# Swaps in a nanobody against virginiamycin B lyase

The target was virginiamycin B lyase from an unclassified Streptomyces, possibly a single domain of it.

Target sequence: MSDTPAVQEFAVADRDAGTYGITTGPDGALWLTFVHGGRIRRLTVDGGLTEYPLDSPSCRPAVIAPGPDGALWVTLETGAVARVAP

Starting nanobody, numbered sequentially along the chain: EVQLVESGGGLVQPGGSLRLSCAASGVTDEIIMMGWFRQAPGKGREFVATHTSIRGIGRTNYADSVKGRFTISRDNAGNSVYLQMNSLRAEDTAVYYCLFATLDTSPGATIRRYWGQGTQVTVSS

Folding the sequences together gives this model.
């Protein structure tokens, strides 16, 4: 029996994290970028919240979107682009 | 307080079409995602299609198995999402669930996810 609660609530960041980008990954998980503190978080359909590490807390991730190779691509305010393999 | 009402399921022959609707009421926070998941008997819930929106920018994403056949859309005036399903196949048989997510940024960042009750889609000759 897969009873899913009608409402689920997730604390995904602290105050002033700067939620910037959001997208759905290939498995239906919700991916979020937080420009302040250099964080990317993944919220799975099952309710698991995990953090995807970046090279530096000063990366300032902004836009996140699926790319043609099935991975997620994240712009960094530093001018670079990061590839995130789910 | 928040309620999702799904409709549009039914029995259809292979190759046929159905349009699912999901309407939300009572939403007070920013809606950042509207979408559809499905669950076939004996399987887990499978991603079908989503529309995500943040800072006025919308994006759609589809599972590979439905690309080119299914189209997600939303109502500009309301909190409704639709799934147009064309060229239906037996493998599309499942209970289809709508899912809304909202973002509350006061304080911190909290995501709330709301699931619909599900609507049965059966593709059979």
């Amino acid at each position: 029996m897969s009873d899913t609660p009608a409402v689920q609530e997730f604390a995904v960041a602290d105050r002033d994290a700067g939620t910037y980008g959001i997208t759905t990954g290939p498995d239906g998980a919700l991916w979020l970028t937080f420009v302040h503190g250099g964080r990317i978080r993944r919220l799975t359909v099952d309710g698991g919240l995990t953090e995807y590490p970046l090279d530096s807390p000063s990366c300032r991730p902004a836009v996140i979107a699926p790319g043609p190779d099935g991975a997620l691509w994240v712009t960094l305010e530093t001018g670079a682009v990061a590839r995130v393999a789910p | 307080e928040v309620q999702l009402v799904e409709s549009g399921g039914g029995l259809v022959q292979p190759g046929g079409s159905l349009r699912l609707s999901c309407a939300a009421s009572g939403v007070t926070d920013e809606i950042i995602m509207m979408g559809w998941f499905r669950q076939a008997p004996g399987k887990g819930r499978e991603f079908v299609a989503t529309h995500t929106s943040i800072r006025g920018i919308g994006r759609t994403n589809y599972a590979d198995s439905v690309k080119g056949r299914f189209t997600i859309s939303r109502d500009n005036a309301g909190n409704s999402v639709y799934l147009q399903m064309n060229s239906l196949r037996a493998e599309d048989t499942a209970v289809y669930y709508c899912l809304f997510a909202t973002l509350d940024t006061s304080p911190g960042a909290t995501i709330r996810r709301y699931w619909g009750q599900g609507t049965q889609v059966t593709v059979s000759s």

All structures and outcomes here came from computational prediction rather than laboratory measurement.

## Round 1: I54V, G108S and Y114H

Together, I54V, G108S and Y114H were predicted to destabilize the complex severely. In the parent sequence, CDR2 Ile54 rested against target Ile22, while CDR3 Gly108 grazed target residues 13–15 and Tyr114 lay against target Val7. The variant had no reliable pose, and no single swap could be blamed.

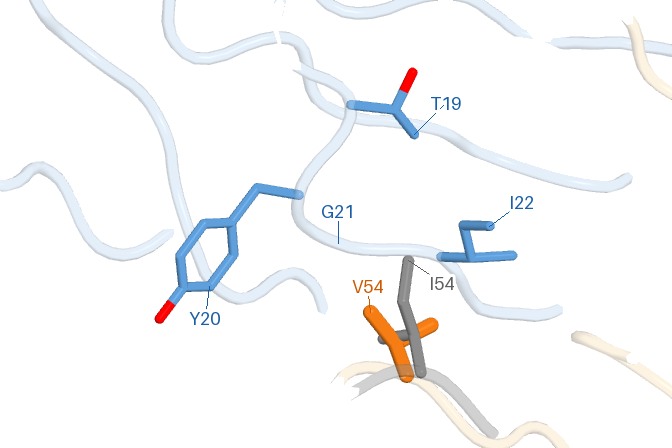
I54V beside target Thr19 to Ile22, with the old side chain gray, the new one orange and target residues blue. These views use one predicted model apiece and draw its polar contacts as dashes; the text counts only contacts that most of the models share.

## Round 2: Y114H

Y114H alone was expected to give a weaker binder. Histidine is smaller and more polar than tyrosine and may have covered target Val7 less well, though the binding geometry was uncertain. The milder loss suggested that the other swaps in round 1 had added harm.

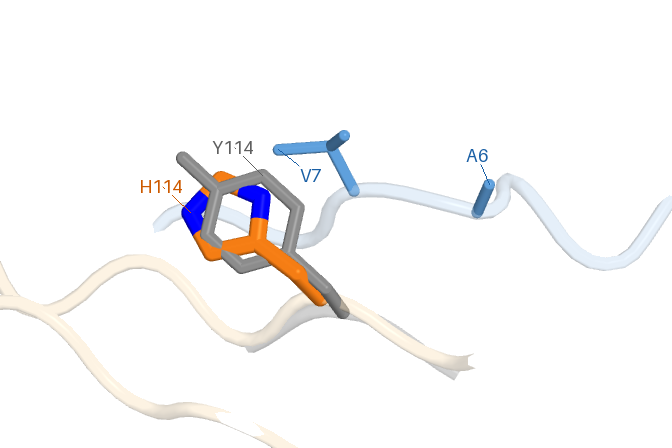
Y114H near target Ala6 and Val7.

## Round 3: I54W, P107Y and R112Y

A much weaker binder was expected from I54W, P107Y and R112Y combined. They put a bulky ring where Ile54 had met target Ile22, replaced a CDR3 proline that brushed target Arg15, and removed the charge that paired Arg112 with target Glu9. No dependable pose emerged, and the effects could not be separated.

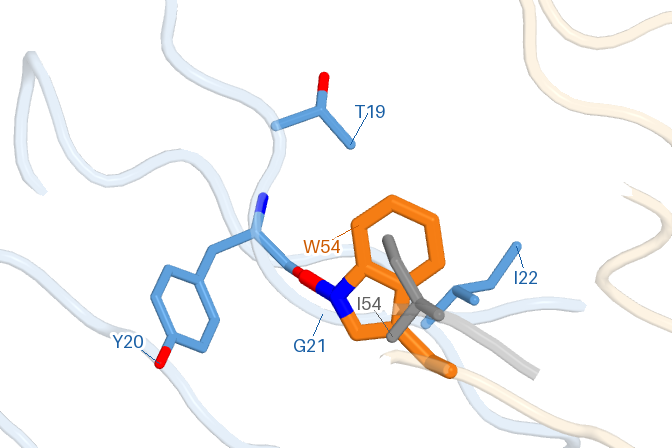
I54W next to target Thr19 to Ile22.

## Round 4: T52Y

The CDR2 swap T52Y was predicted to destabilize the complex greatly. Thr52 had fitted against target Thr23, and the variant could not be placed with confidence. The site probably had too little room for an aromatic ring.

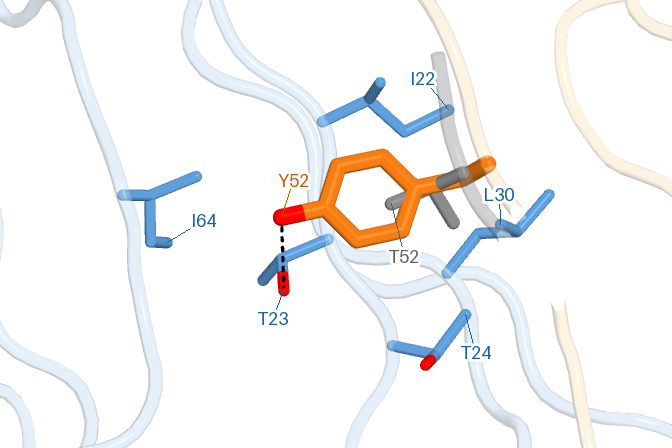
T52Y among target Ile22, Thr23, Thr24, Leu30 and Ile64.

## Round 5: R112G

With R112G, the nanobody was expected to bind far more weakly. Arg112 had both lain against target Glu9 and formed a salt bridge with it. Glycine can do neither and also loosens the backbone, which may explain why no convincing pose remained.

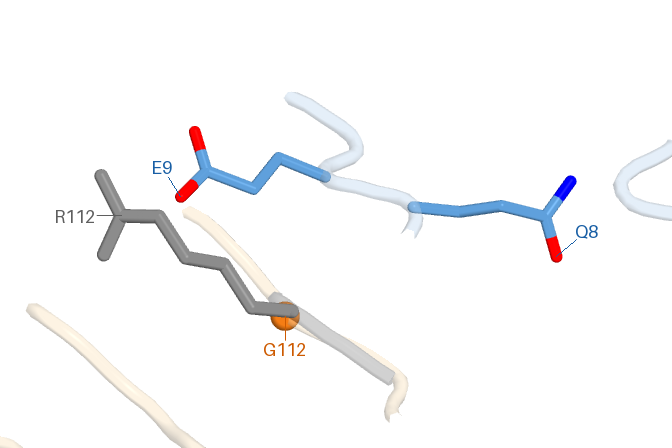
R112G opposite target Gln8 and Glu9.

## Round 6: R55E

R55E was predicted to destabilize the complex. Arg55, in CDR2, had rested on target Tyr20 and hydrogen-bonded to the backbone of target Thr19 and Tyr20. Glutamate cannot donate such bonds, a plausible cause, although the variant's pose was unresolved.

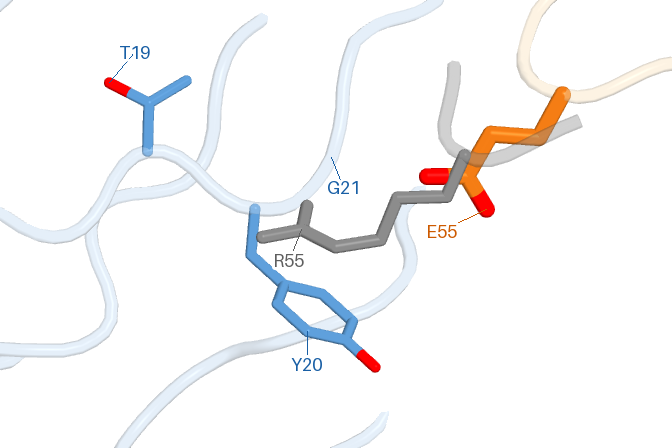
R55E by target Thr19, Tyr20 and Gly21.

## Round 7: L103M

Predicted stability was essentially unchanged by L103M. At this CDR3 position, methionine touched target Thr19 just as leucine had, so the two similarly sized nonpolar side chains seemed interchangeable. Leucine was retained.

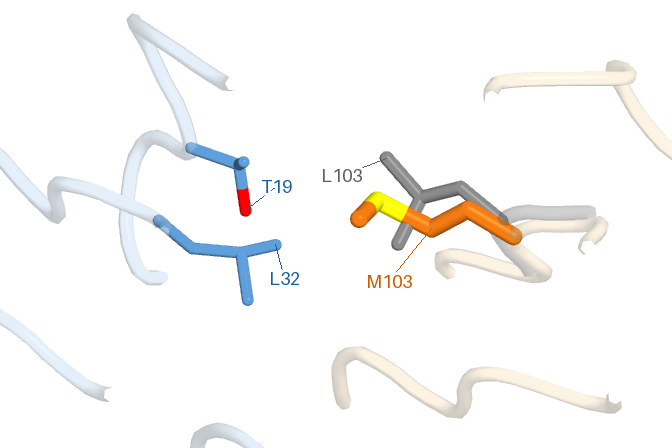
L103M near target Thr19 and Leu32.

## Round 8: A109V

A109V was predicted to stabilize the complex. Like alanine, this CDR3 valine made backbone hydrogen bonds with target Val12 and Ala13 and touched Ala13, but it also packed against Val12. Valine suits extended backbones and probably buried more nonpolar surface here. Framework Asn61 also gained contact with target Thr24. This variant became the parent sequence.

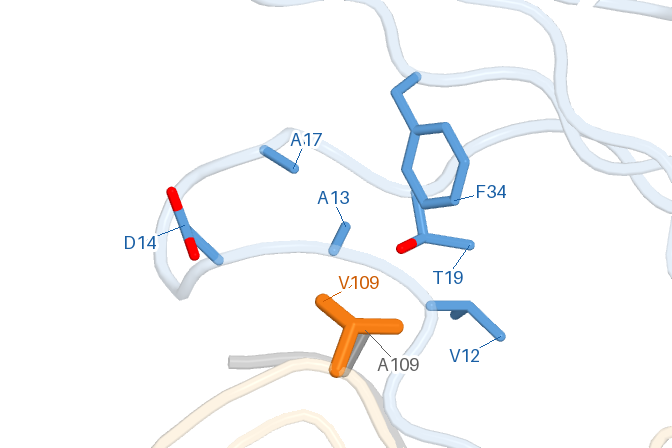
A109V alongside target Val12, Ala13, Thr19 and Phe34.

## Round 9: I32W

The CDR1 swap I32W yielded what was expected to be a weaker binder. Tryptophan kept isoleucine's contact with target Ile22, but binder Thr52 and Asn61 lost theirs with target Thr23 and Thr24, respectively. The large ring may have nudged the neighboring surfaces apart.

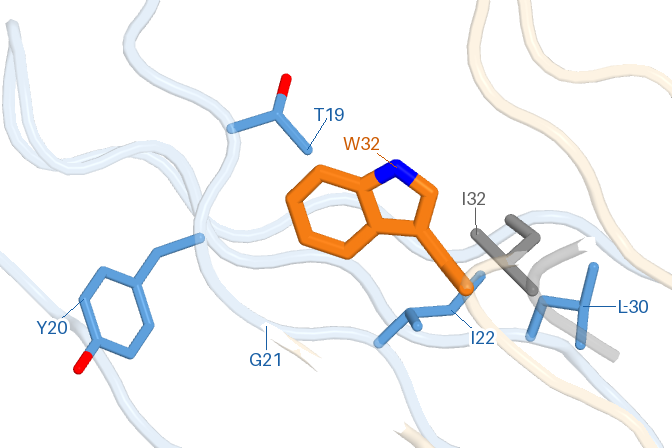
I32W near target Ile22 and Leu30.

## Round 10: G58E

Introducing G58E was predicted to destabilize the complex. Neither residue at this CDR2 position touched the target consistently, so contacts did not explain the loss. The loop may have needed glycine's backbone freedom.

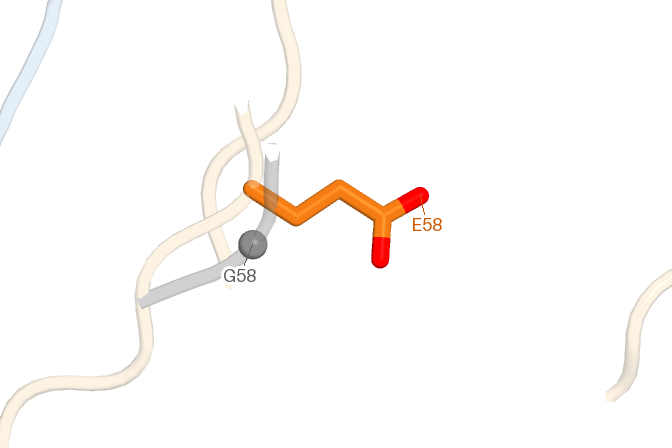
G58E, with no target residue near enough to draw.

## Round 11: I32M, L103Y and I111R

The combination of I32M, L103Y and I111R was expected to be a far weaker binder, and it had no trustworthy pose. Binder Ile32 had touched target Ile22, and Leu103 had only skimmed target Thr19. CDR3 Ile111 had nestled among target Val12, Leu30, Leu32 and Leu43, with its backbone bonded to target Phe10. Placing a charge in that hydrophobic patch was the likeliest problem, though I111R was not tested alone.

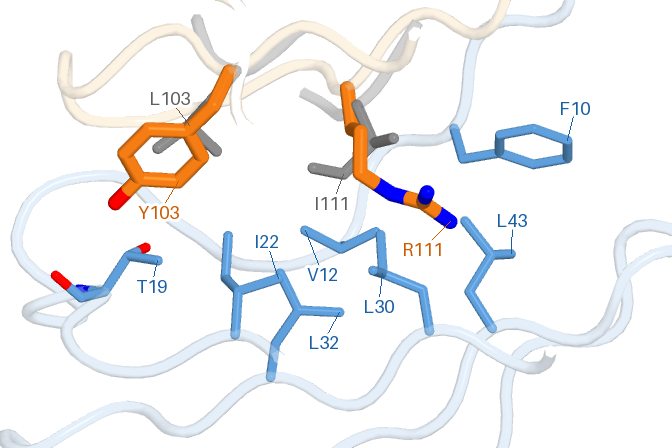
I111R and L103Y, laid onto the parent sequence's pose, near target Phe10, Val12, Thr19, Leu30, Leu32 and Leu43.

## Round 12: T52V, L103Q and V109T

Making T52V, L103Q and V109T together was predicted to destabilize the complex. Val52 touched target Ile22 instead of Thr23, and Gln103 gained a hydrogen bond to target Thr19. However, the more polar Thr109 lost the packing on target Val12 and the backbone bond to target Ala13, while Ile111 lost target Leu30. A looser CDR3 may have outweighed the new bond, but no swap was isolated.

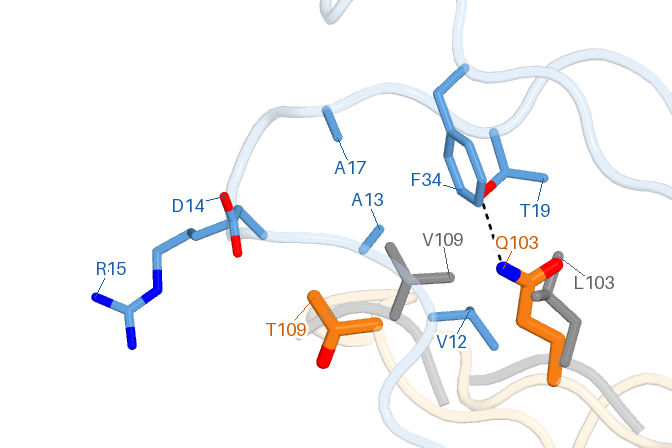
V109T and L103Q near target Val12, Ala13 and Thr19.

## Round 13: T52R

Predicted binding fell sharply with T52R. Threonine had sat against target Thr23, whereas arginine left no credible pose. Since tyrosine had fared similarly, crowding seemed a better explanation than charge alone.

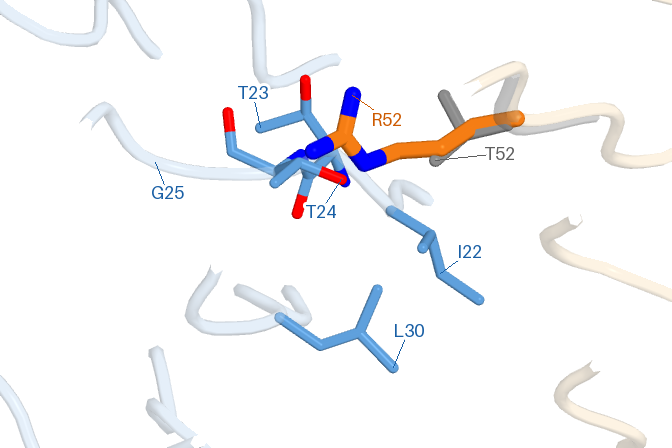
T52R, laid onto the parent sequence's pose, by target Ile22 to Gly25 and Leu30.

## Round 14: I54F

The I54F variant was expected to be a stronger binder. Isoleucine had been touching target Tyr20 and Ile22, and phenylalanine extended this to Thr19, probably because its flat ring covered more of that stretch. Binder Ile32 also gained target Leu30, and Arg59 gained target Pro66. The swap was carried forward.

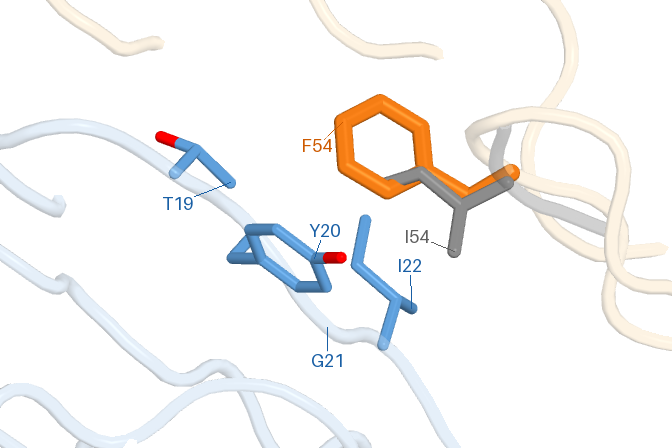
I54F against target Thr19 to Ile22.

## Round 15: D29F, T110I and R113F

As a set, D29F, T110I and R113F were predicted to stabilize the complex. CDR1 position 29 made no lasting target contact before or after, and CDR3 Ile110 lay against target Glu9 as threonine had.

Phe113 gave up arginine's side-chain hydrogen bonds to target Gln8, Thr44 and Val45 but kept the backbone bond to Gln8. Its packing spread from target Phe10 and Val45 to include Leu30 and Leu43, and binder Leu99 now reached target Val45. Better filling of this hydrophobic patch was a plausible cause, though the credit could not be divided. All three swaps entered the parent sequence.

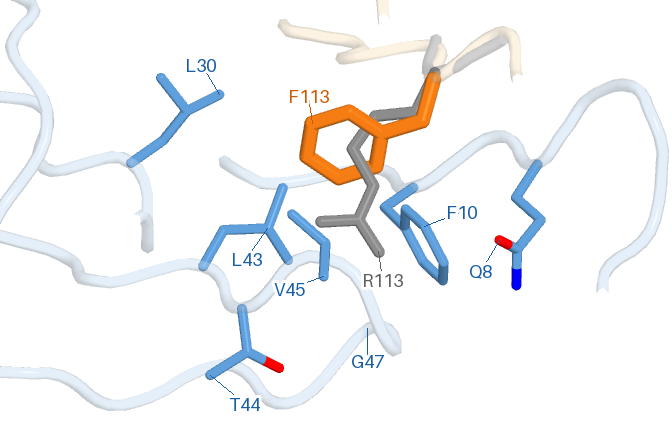
R113F amid target Gln8, Phe10, Leu30, Leu43 and Val45.

## Round 16: V109M

A weaker binder was expected from V109M. Methionine preserved the backbone bonds and the contacts with target Ala13 and Phe34, but traded packing on target Val12 for Thr19. Binder Ile32 also lost target Leu30. Like alanine and threonine, methionine missed Val12, suggesting that valine's compact, nonpolar branch fitted best.

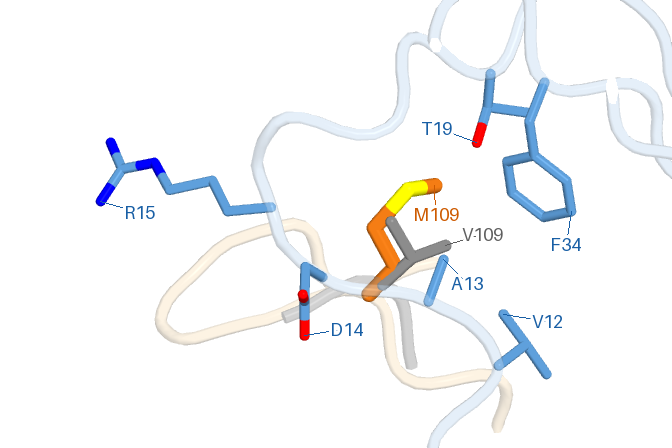
V109M near target Val12, Ala13, Thr19 and Phe34.

## Round 17: F54R

F54R was predicted to leave the complex about as stable. Phenylalanine had covered target Thr19 through Ile22, whereas arginine packed only on Ile22 and hydrogen-bonded to the backbone of Thr19 and Tyr20. The two chains' N-terminal segments also gained contacts, while binder Leu99 lost target Val45. Polar bonds may have offset the lost packing. Phenylalanine stayed.

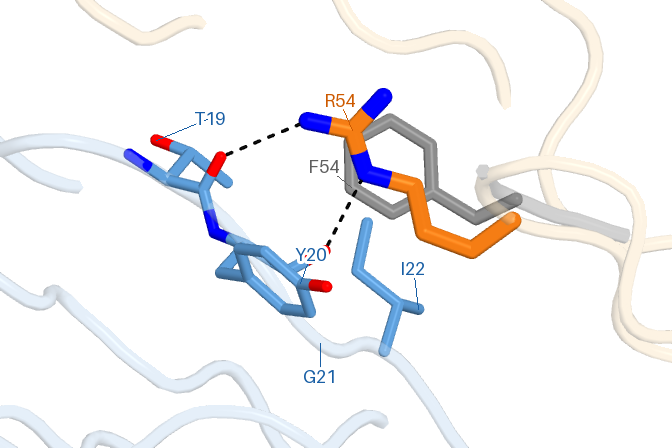
F54R beside target Thr19 to Ile22.

## Round 18: P107E

Expected binding strength hardly moved with P107E. Glutamate, like proline, only brushed target Arg15, so the nearby opposite charges apparently formed no useful salt bridge. The swap was not kept.

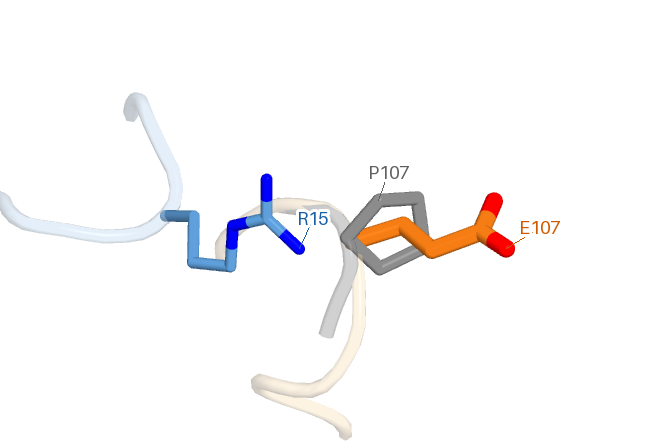
P107E near target Arg15.

## The resulting design

The best design carried D29F, I54F, A109V, T110I and R113F. It had a confidently modelled interface and was expected to be a much stronger binder than the starting nanobody.

Final sequence: EVQLVESGGGLVQPGGSLRLSCAASGVTFEIIMMGWFRQAPGKGREFVATHTSFRGIGRTNYADSVKGRFTISRDNAGNSVYLQMNSLRAEDTAVYYCLFATLDTSPGVIIRFYWGQGTQVTVSS

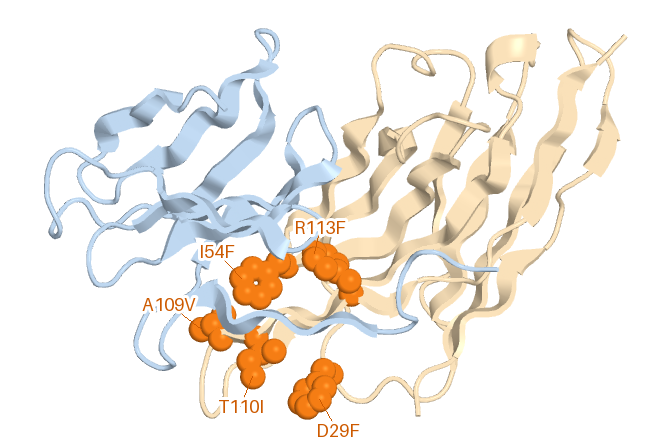
The whole final complex, with the target pale blue, the binder pale orange and side chains that differ from the start as orange spheres.

## What this target wants from a binder

The predictions favored a CDR3 running alongside the target's N-terminal strand, with binder positions 109, 111, 113 and 115 bonding backbone to backbone. Valine suited position 109, against target Val12. Ile111 and Phe113 covered the hydrophobic patch around target Leu30 and Leu43, although neither was tested singly. Arginine was favored at binder position 112, opposite target Glu9, and tyrosine at 114, against target Val7.

In CDR2, the predictions favored a small residue such as threonine at 52, arginine at 55 and glycine at 58. Position 54 accepted either phenylalanine's packing or arginine's hydrogen bonds along target Thr19 to Ile22. Binder Phe37, Phe47 and Thr50 also supported the modelled interface but were never varied.

The predictions argued against bulky residues at binder position 52, tryptophan at 32, glutamate at 55 or 58, methionine at 109, removal of the Arg112 side chain and, less certainly, a charge at 111. Conservative change at 103 and a new charge at 107 offered little either way.